Design review of a minibinder against Pantoea superoxide dismutase

The target is a Pantoea protein annotated as superoxide dismutase, possibly a single domain of it: MKFLVLLTPVAGRDPAEFRPYAVAEMQAVWNDYKAGALREIYFSPSPLIVSVIYETSARDELETLVARLPMVEADLLSVQIVEMGPMHSFEVLFAPTAA

Its site combines a helical stretch with neighbouring strands and loops, and is largely hydrophobic with basic residues at the edges. The starting design is a 93-residue minibinder: DEEIIDFELDDEEEMSFALKMFRFMMYFADEDGEFFGADEVVLNLRLGDLTVTLVVVDNTIYVYVYRNGELIEEYENVTLSDYLEIVEEILNQ

Predicted structure:
Amino acid sequence: MKFLVLLTPVAGRDPAEFRPYAVAEMQAVWNDYKAGALREIYFSPSPLIVSVIYETSARDELETLVARLPMVEADLLSVQIVEMGPMHSFEVLFAPTAA
Amino acid sequence: DEEIIDFELDDEEEMSFALKMFRFMMYFADEDGEFFGADEVVLNLRLGDLTVTLVVVDNTIYVYVYRNGELIEEYENVTLSDYLEIVEEILNQ
Repeated sequence: MKFLVLLTPVAGRDPAEFRPYAVAEMQAVWNDYKAGALREIYFSPSPLIVSVIYETSARDELETLVARLPMVEADLLSVQIVEMGPMHSFEVLFAPTAA
Repeated sequence: DEEIIDFELDDEEEMSFALKMFRFMMYFADEDGEFFGADEVVLNLRLGDLTVTLVVVDNTIYVYVYRNGELIEEYENVTLSDYLEIVEEILNQ
């Protein structure tokens, strides 16, 4: 199963609160990448959003991996999880219109 | 103080991912200081006999390339966009 995970700073957090977790966060991300679950990472600066592509066997496995990220555990990042399926737009183009 | 991070890599795809990941973490190191909670952060990326070392100190980025422990390339004042191109060039040598 493939998931898009959006990580955003919790409102009102000072950037200095993130610094003690930065090295541990990099190590956790690397470990999850090496394990094959974390696949891609993207960054949007305005507004600040970290977009992560995960591939896991089940949603609860994904939730476990995301919840143990140091900055998520420390309540410094908010999490949104979007399960991704195949794009069905081509099927709509060739399907009969329902009456 | 100083934080040293060592990653052992299996291939060039892992090198690319590690560099993207490091670029993200550098975004949080704003103009006021060190996002990583240290005065200096050192990231060692080891792929076989090649080591790429990234050093961030005082908002300055340095890139060092070693072959079998011998320094073969050195780059100073590297932007995050430029260092990805530099690493690709090194890996294609």

All structures and binding effects described here are computed, and none has been measured. At the start, the binder's first helix lies across target M26, V29, W30, Y33, I41 and F43, flanked by its first strand and by the loop after the helix. Each candidate is built on the reference, the best design so far, and only an improvement is carried forward.

The first candidate, E34F, replaces a loop glutamate that has a backbone hydrogen bond with target R19. It is predicted to be neutral. The ring only grazes R19, apparently finding little surface to bury.

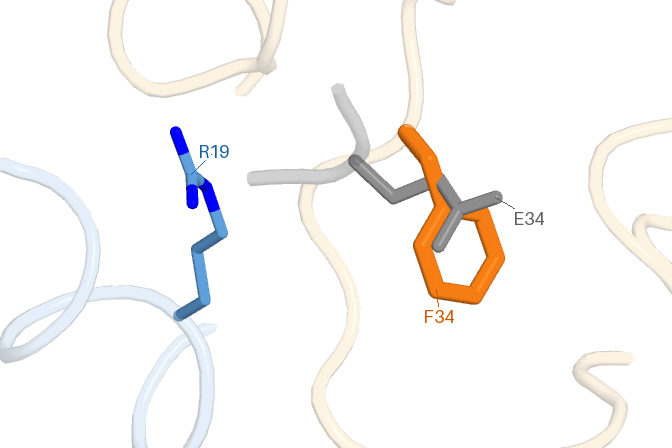
E34F beside target R19, with the old side chain gray, the new one orange and the target blue. These views use one predicted model apiece and draw its polar contacts as dashes; the text counts only contacts that most of the models share.

A18F enlarges a helix alanine resting on target W30. It is predicted to improve binding and becomes the reference. The new ring hardly meets W30, so direct packing does not explain the gain. Elsewhere, the backbone hydrogen bond with target R19 passes from binder E34 to F28, suggesting a shift in seating.

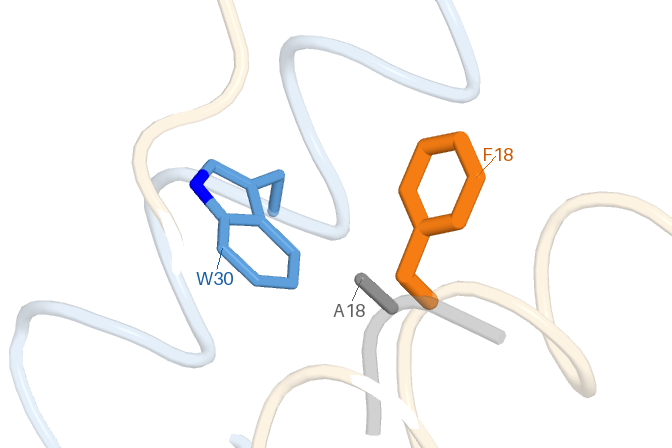
A18F beside target W30.

M25F replaces a helix methionine lying against target A22, E25 and M26. Computed binding holds steady. The ring keeps these partners and adds target M71, so there seems to be room for bulk but no reward for it.

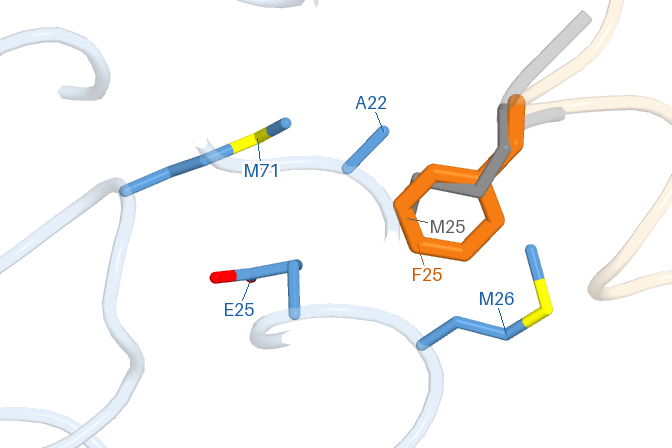
M25F with target A22, E25, M26 and M71.

The next candidate combines L9I, F17M and F24I. Strand residue L9 touches target W30, while in the helix F17 spans target V29, W30, Y33, L38 and I41, and F24 meets target F43 and V50. The set comes out level in the prediction. I9 keeps its contact, M17 gives up target V29 and L38, and I24 adds target I41, so losses and gains may cancel.

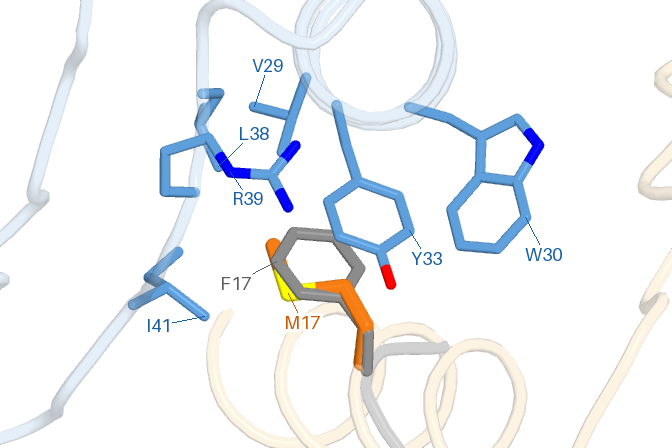
F17M with target V29, W30, Y33, L38, R39 and I41.

F7L, Y27H and L43N change a strand residue on target W30, a helix residue on target F43 and L48, and a second-strand residue grazing target M26. Computed binding goes down. L7 and N43 keep their predecessors' partners, but H27 loses target F43. That loss may matter, as may placing a polar asparagine in a hydrophobic strand position.

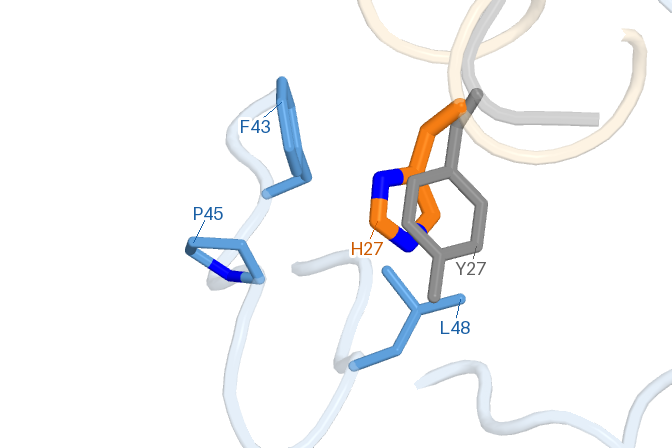
Y27H with target F43, P45 and L48.

M21F alters the middle of the helix, where methionine sits among target M26, V29 and W30. It is predicted to weaken binding greatly. The phenylalanine trades target W30 for I41, and its rigid ring probably cannot follow a space that the flexible methionine fits.

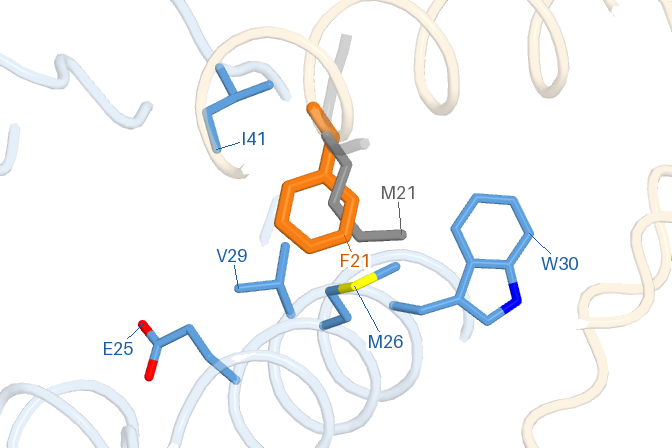
M21F with target E25, M26, V29, W30 and I41.

F36V shrinks a loop residue contacting target V23 and M26. The predicted effect is neutral. The valine merely brushes target R19 and P20, while binder D30 gains a salt bridge with R19 that may make up for the lost packing.

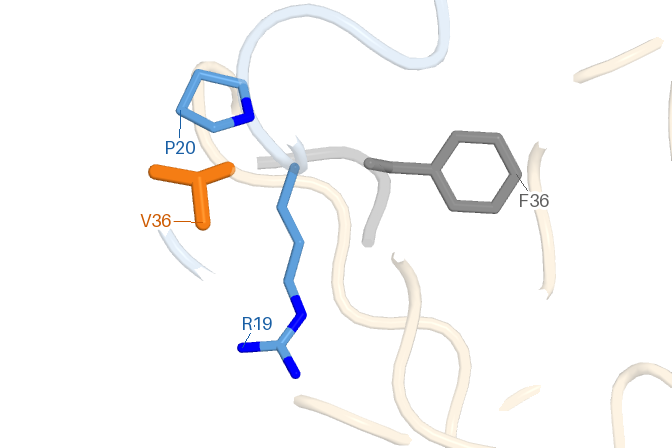
F36V near target R19 and P20, with the old binder laid onto the new pose.

L9S, F17L and M21F change residues that all touch target W30, the latter two also meeting V29. This candidate comes out far behind in the prediction. L17 loses target V29 and L38, F21 again leaves W30, and binder D10 loses its salt bridge with target K34. M21F could account for the drop, given its effect alone, though the others may contribute.

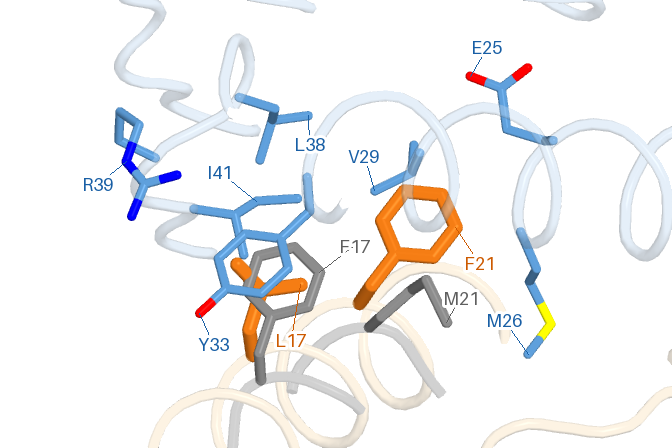
F17L and M21F with target E25, M26, V29, Y33, L38, R39 and I41.

F35L replaces a loop ring resting on target A22. Computed binding is essentially unchanged. The leucine only skims target R19 and A22, suggesting that the ring's contact is dispensable.

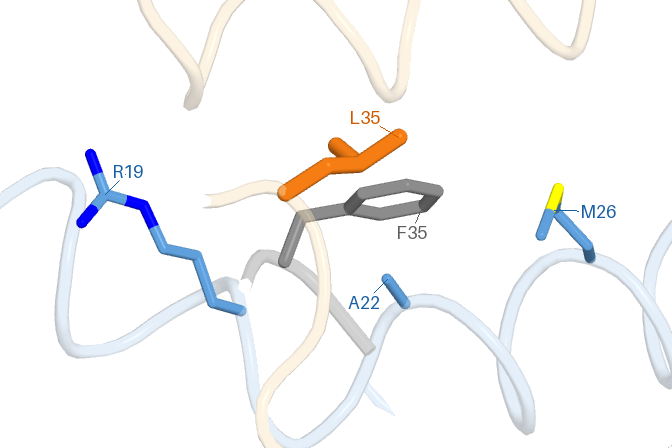
F35L with target R19, A22 and M26.

F7L, F28L and L43S come together next. F7 touches target W30, L43 grazes target M26, and F28, at the end of the helix, meets target P15, F18 and L48 and has the backbone hydrogen bond with R19. The combination is predicted to impair binding. L7 stays on W30, L28 exchanges target P15 for L77 and loses the hydrogen bond, and S43 has no lasting contact. Either the smaller hydrophobic side chains or the polar strand residue could be responsible.

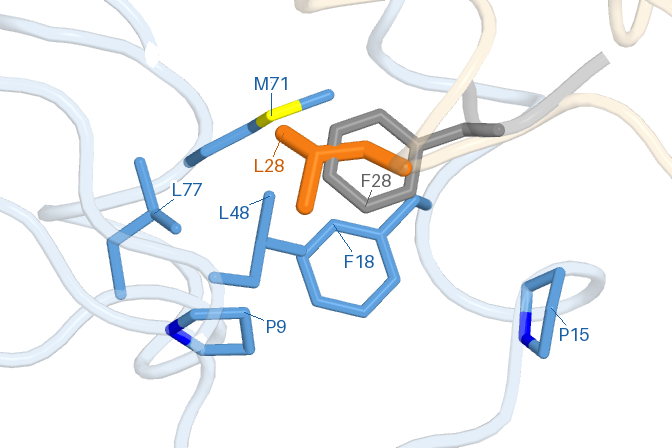
F28L with target P9, P15, F18, L48, M71 and L77.

F7M, M21L and G37D alter the strand contact with target W30, the helix contact with target M26, V29 and W30, and a loop glycine near target R19 and P20. The set is predicted to be strongly deleterious. M7 and D37 keep the same neighbours, whereas L21 loses W30. The parallel with M21F suggests a demanding fit at position 21, although M21L is not tested alone.

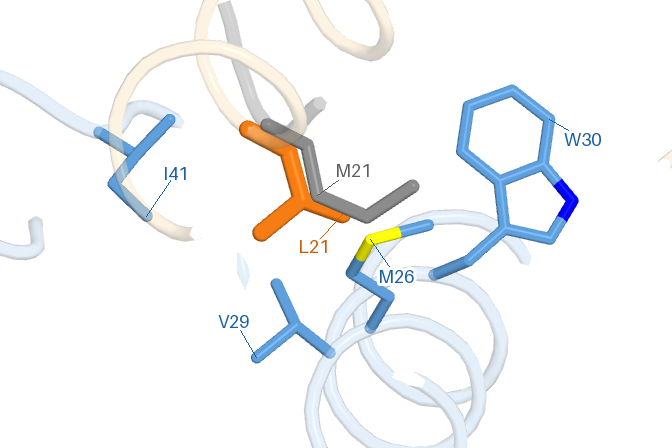
M21L with target M26, V29, W30 and I41.

E3Q, E13R and F35I lie at the periphery, with strand E3 on target V23, helix E13 just reaching target Y33 and loop F35 on target A22. Computed binding goes up, and all three enter the reference. Q3 and R13 keep the same contacts and I35 only brushes target R19 and A22, which leaves the gain unexplained. Reduced charge repulsion within this very acidic binder is one possibility.

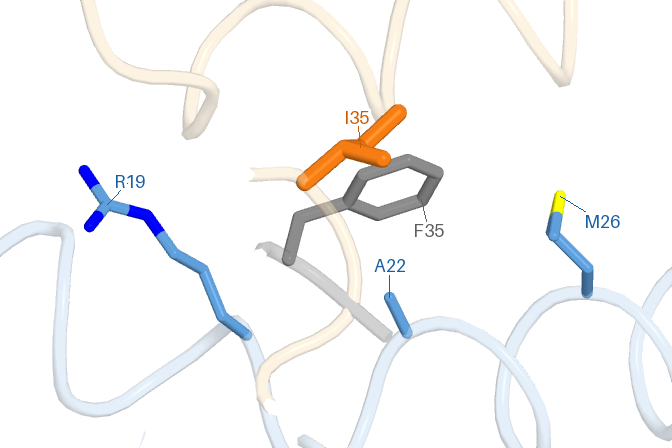
F35I with target R19, A22 and M26.

E14Q, K20R and D30V follow. In the helix, E14 lies against target Y33 and forms a salt bridge with target K34, and K20 touches target I41; loop D30 grazes target R19. Computed binding falls sharply. Q14 contacts target W30 and Y33 but loses the bridge, R20 loosens from I41, and V30 makes no stable contact. The missing charge pair is a plausible cause, though not an isolated one.

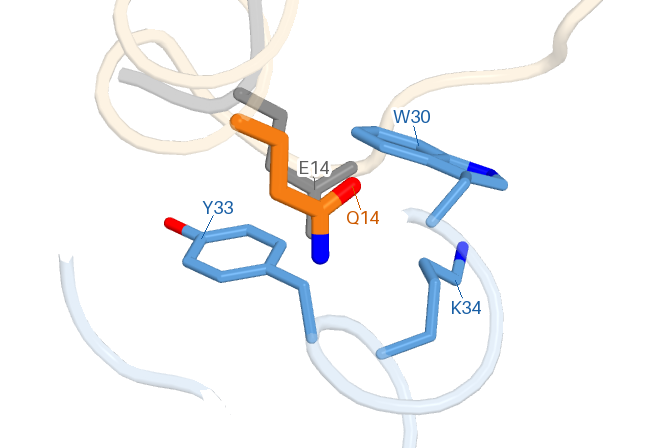
E14Q with target W30, Y33 and K34.

F24I, Y27E and G37D change the ring on target F43 and V50, the tyrosine on target F43 and L48, and the glycine near target R19 and P20. Together they are predicted to be neutral. I24 adds target I41 and D37 settles against R19, while E27 loses L48, perhaps offsetting those gains.

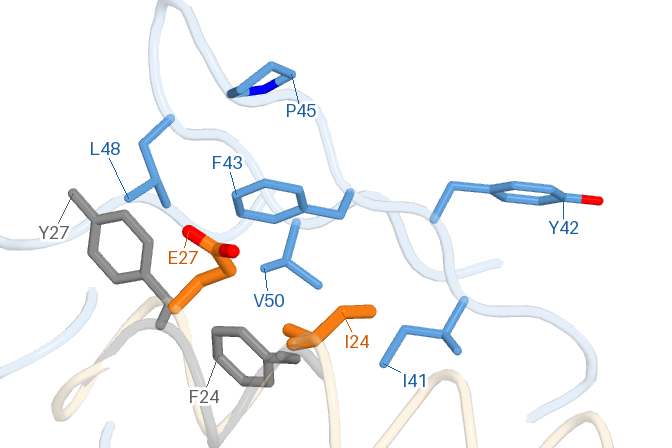
F24I and Y27E with target I41, Y42, F43, P45, L48 and V50.

Another candidate joins F24I and G37D with E34K. F24 rests on target F43 and V50, while E34 and G37 only skim target R19. It is predicted to strengthen binding and becomes the reference. I24 again adds target I41, and D37 now contacts target P20 and forms a salt bridge with R19. Binder K34 also lies against R19, despite their like charges. Set beside the previous candidate, this suggests that adding the lysine, keeping Y27 or both make the difference.

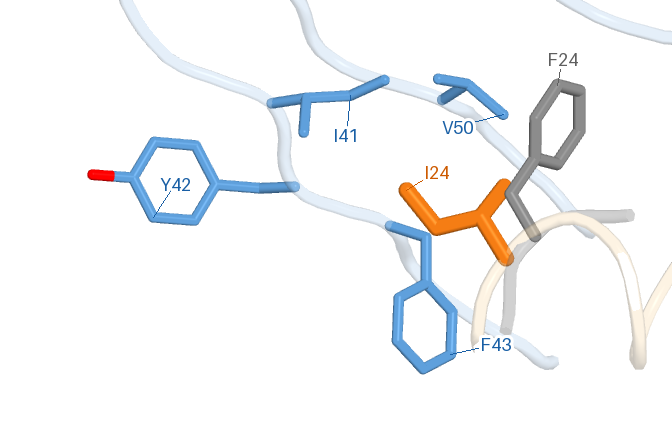
F24I with target I41, Y42, F43 and V50.

Q3E, F7I and F18P replace a residue grazing target V23, the strand ring on target W30, and the helix ring now on target M26 and W30. The set is predicted to impair binding severely. The binder cannot be placed reliably, so its contacts are unknown. Proline lacks a backbone amide hydrogen and may disrupt the interface helix.

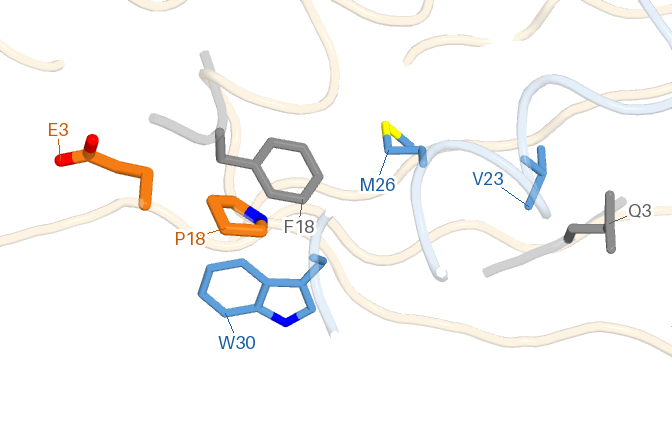
F18P and Q3E with target V23, M26 and W30.

I24H, D30G and F36Y affect the helix and loop. I24 touches target I41, F43 and V50; D30 touches target P15 and A16 and pairs with R19; F36 meets target A22 and V23. The prediction puts this candidate far behind. H24 retains only F43, G30 loses the salt bridge, and Y36 makes only glancing contact. Both the polar histidine on a hydrophobic patch and the lost charge pair may contribute.

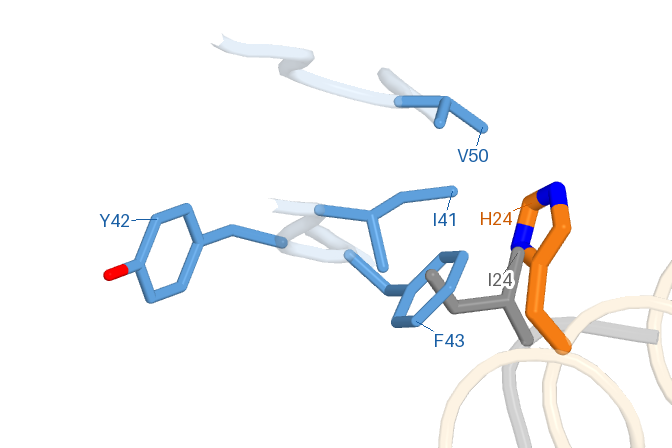
I24H with target I41, Y42, F43 and V50.

R13T, E14L and F36E change the arginine skimming target Y33, the glutamate that lies on target W30 and Y33 and pairs with target K34, and the ring on target A22 and V23. They are predicted to be highly deleterious. No dependable pose emerges to explain this, but leucine cannot form the salt bridge, consistent with the earlier loss involving E14Q.

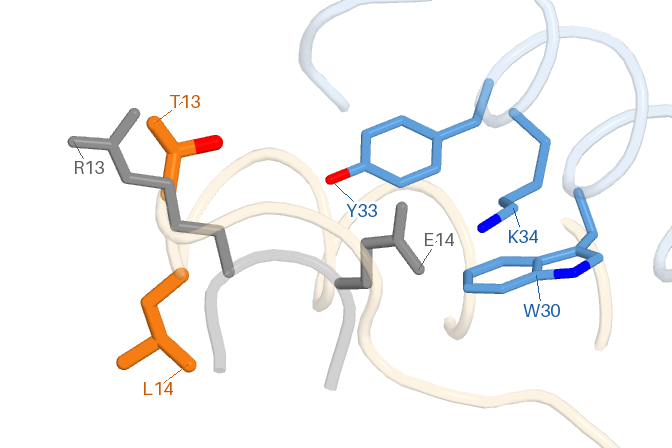
E14L and R13T near target W30, Y33 and K34, with the variant laid onto the earlier design's pose.

The best design overall is the reference produced by F24I, E34K and G37D, which also carries A18F, E3Q, E13R and F35I. It comes out far ahead of the start in the prediction, with a confidently modelled interface: DEQIIDFELDDEREMSFFLKMFRIMMYFADEDGKIFDADEVVLNLRLGDLTVTLVVVDNTIYVYVYRNGELIEEYENVTLSDYLEIVEEILNQ

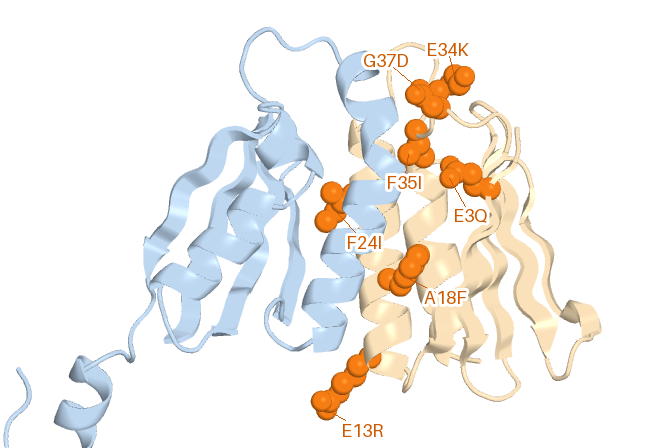
The final complex, with the target pale blue, the binder pale orange and side chains that differ from the start as orange spheres.

The predictions favor an unbroken binder helix with a hydrophobic face: F17 spanning target V29, Y33 and I41, F18 beside target M26 and W30, and flexible M21 against target M26 and V29. The preferences at positions 18 and 21 are the clearest, since single substitutions support them. Further along, they favor isoleucine or phenylalanine at binder position 24 and aromatics at 27 and 28, covering target F43, L48 and V50. Binder F7 and L9 flank target W30, while positions 25, 34 and 35 tolerate some variation.

At the edges, the predictions favor acidic side chains, with binder D10 and E14 facing target K34 and binder D30 and D37 facing target R19. They disfavor phenylalanine at binder position 21 and, on the weaker evidence of combined substitutions, leucine at 21, proline at 18, polar residues at 24 or 43, and removal of the acid at 14 or 30.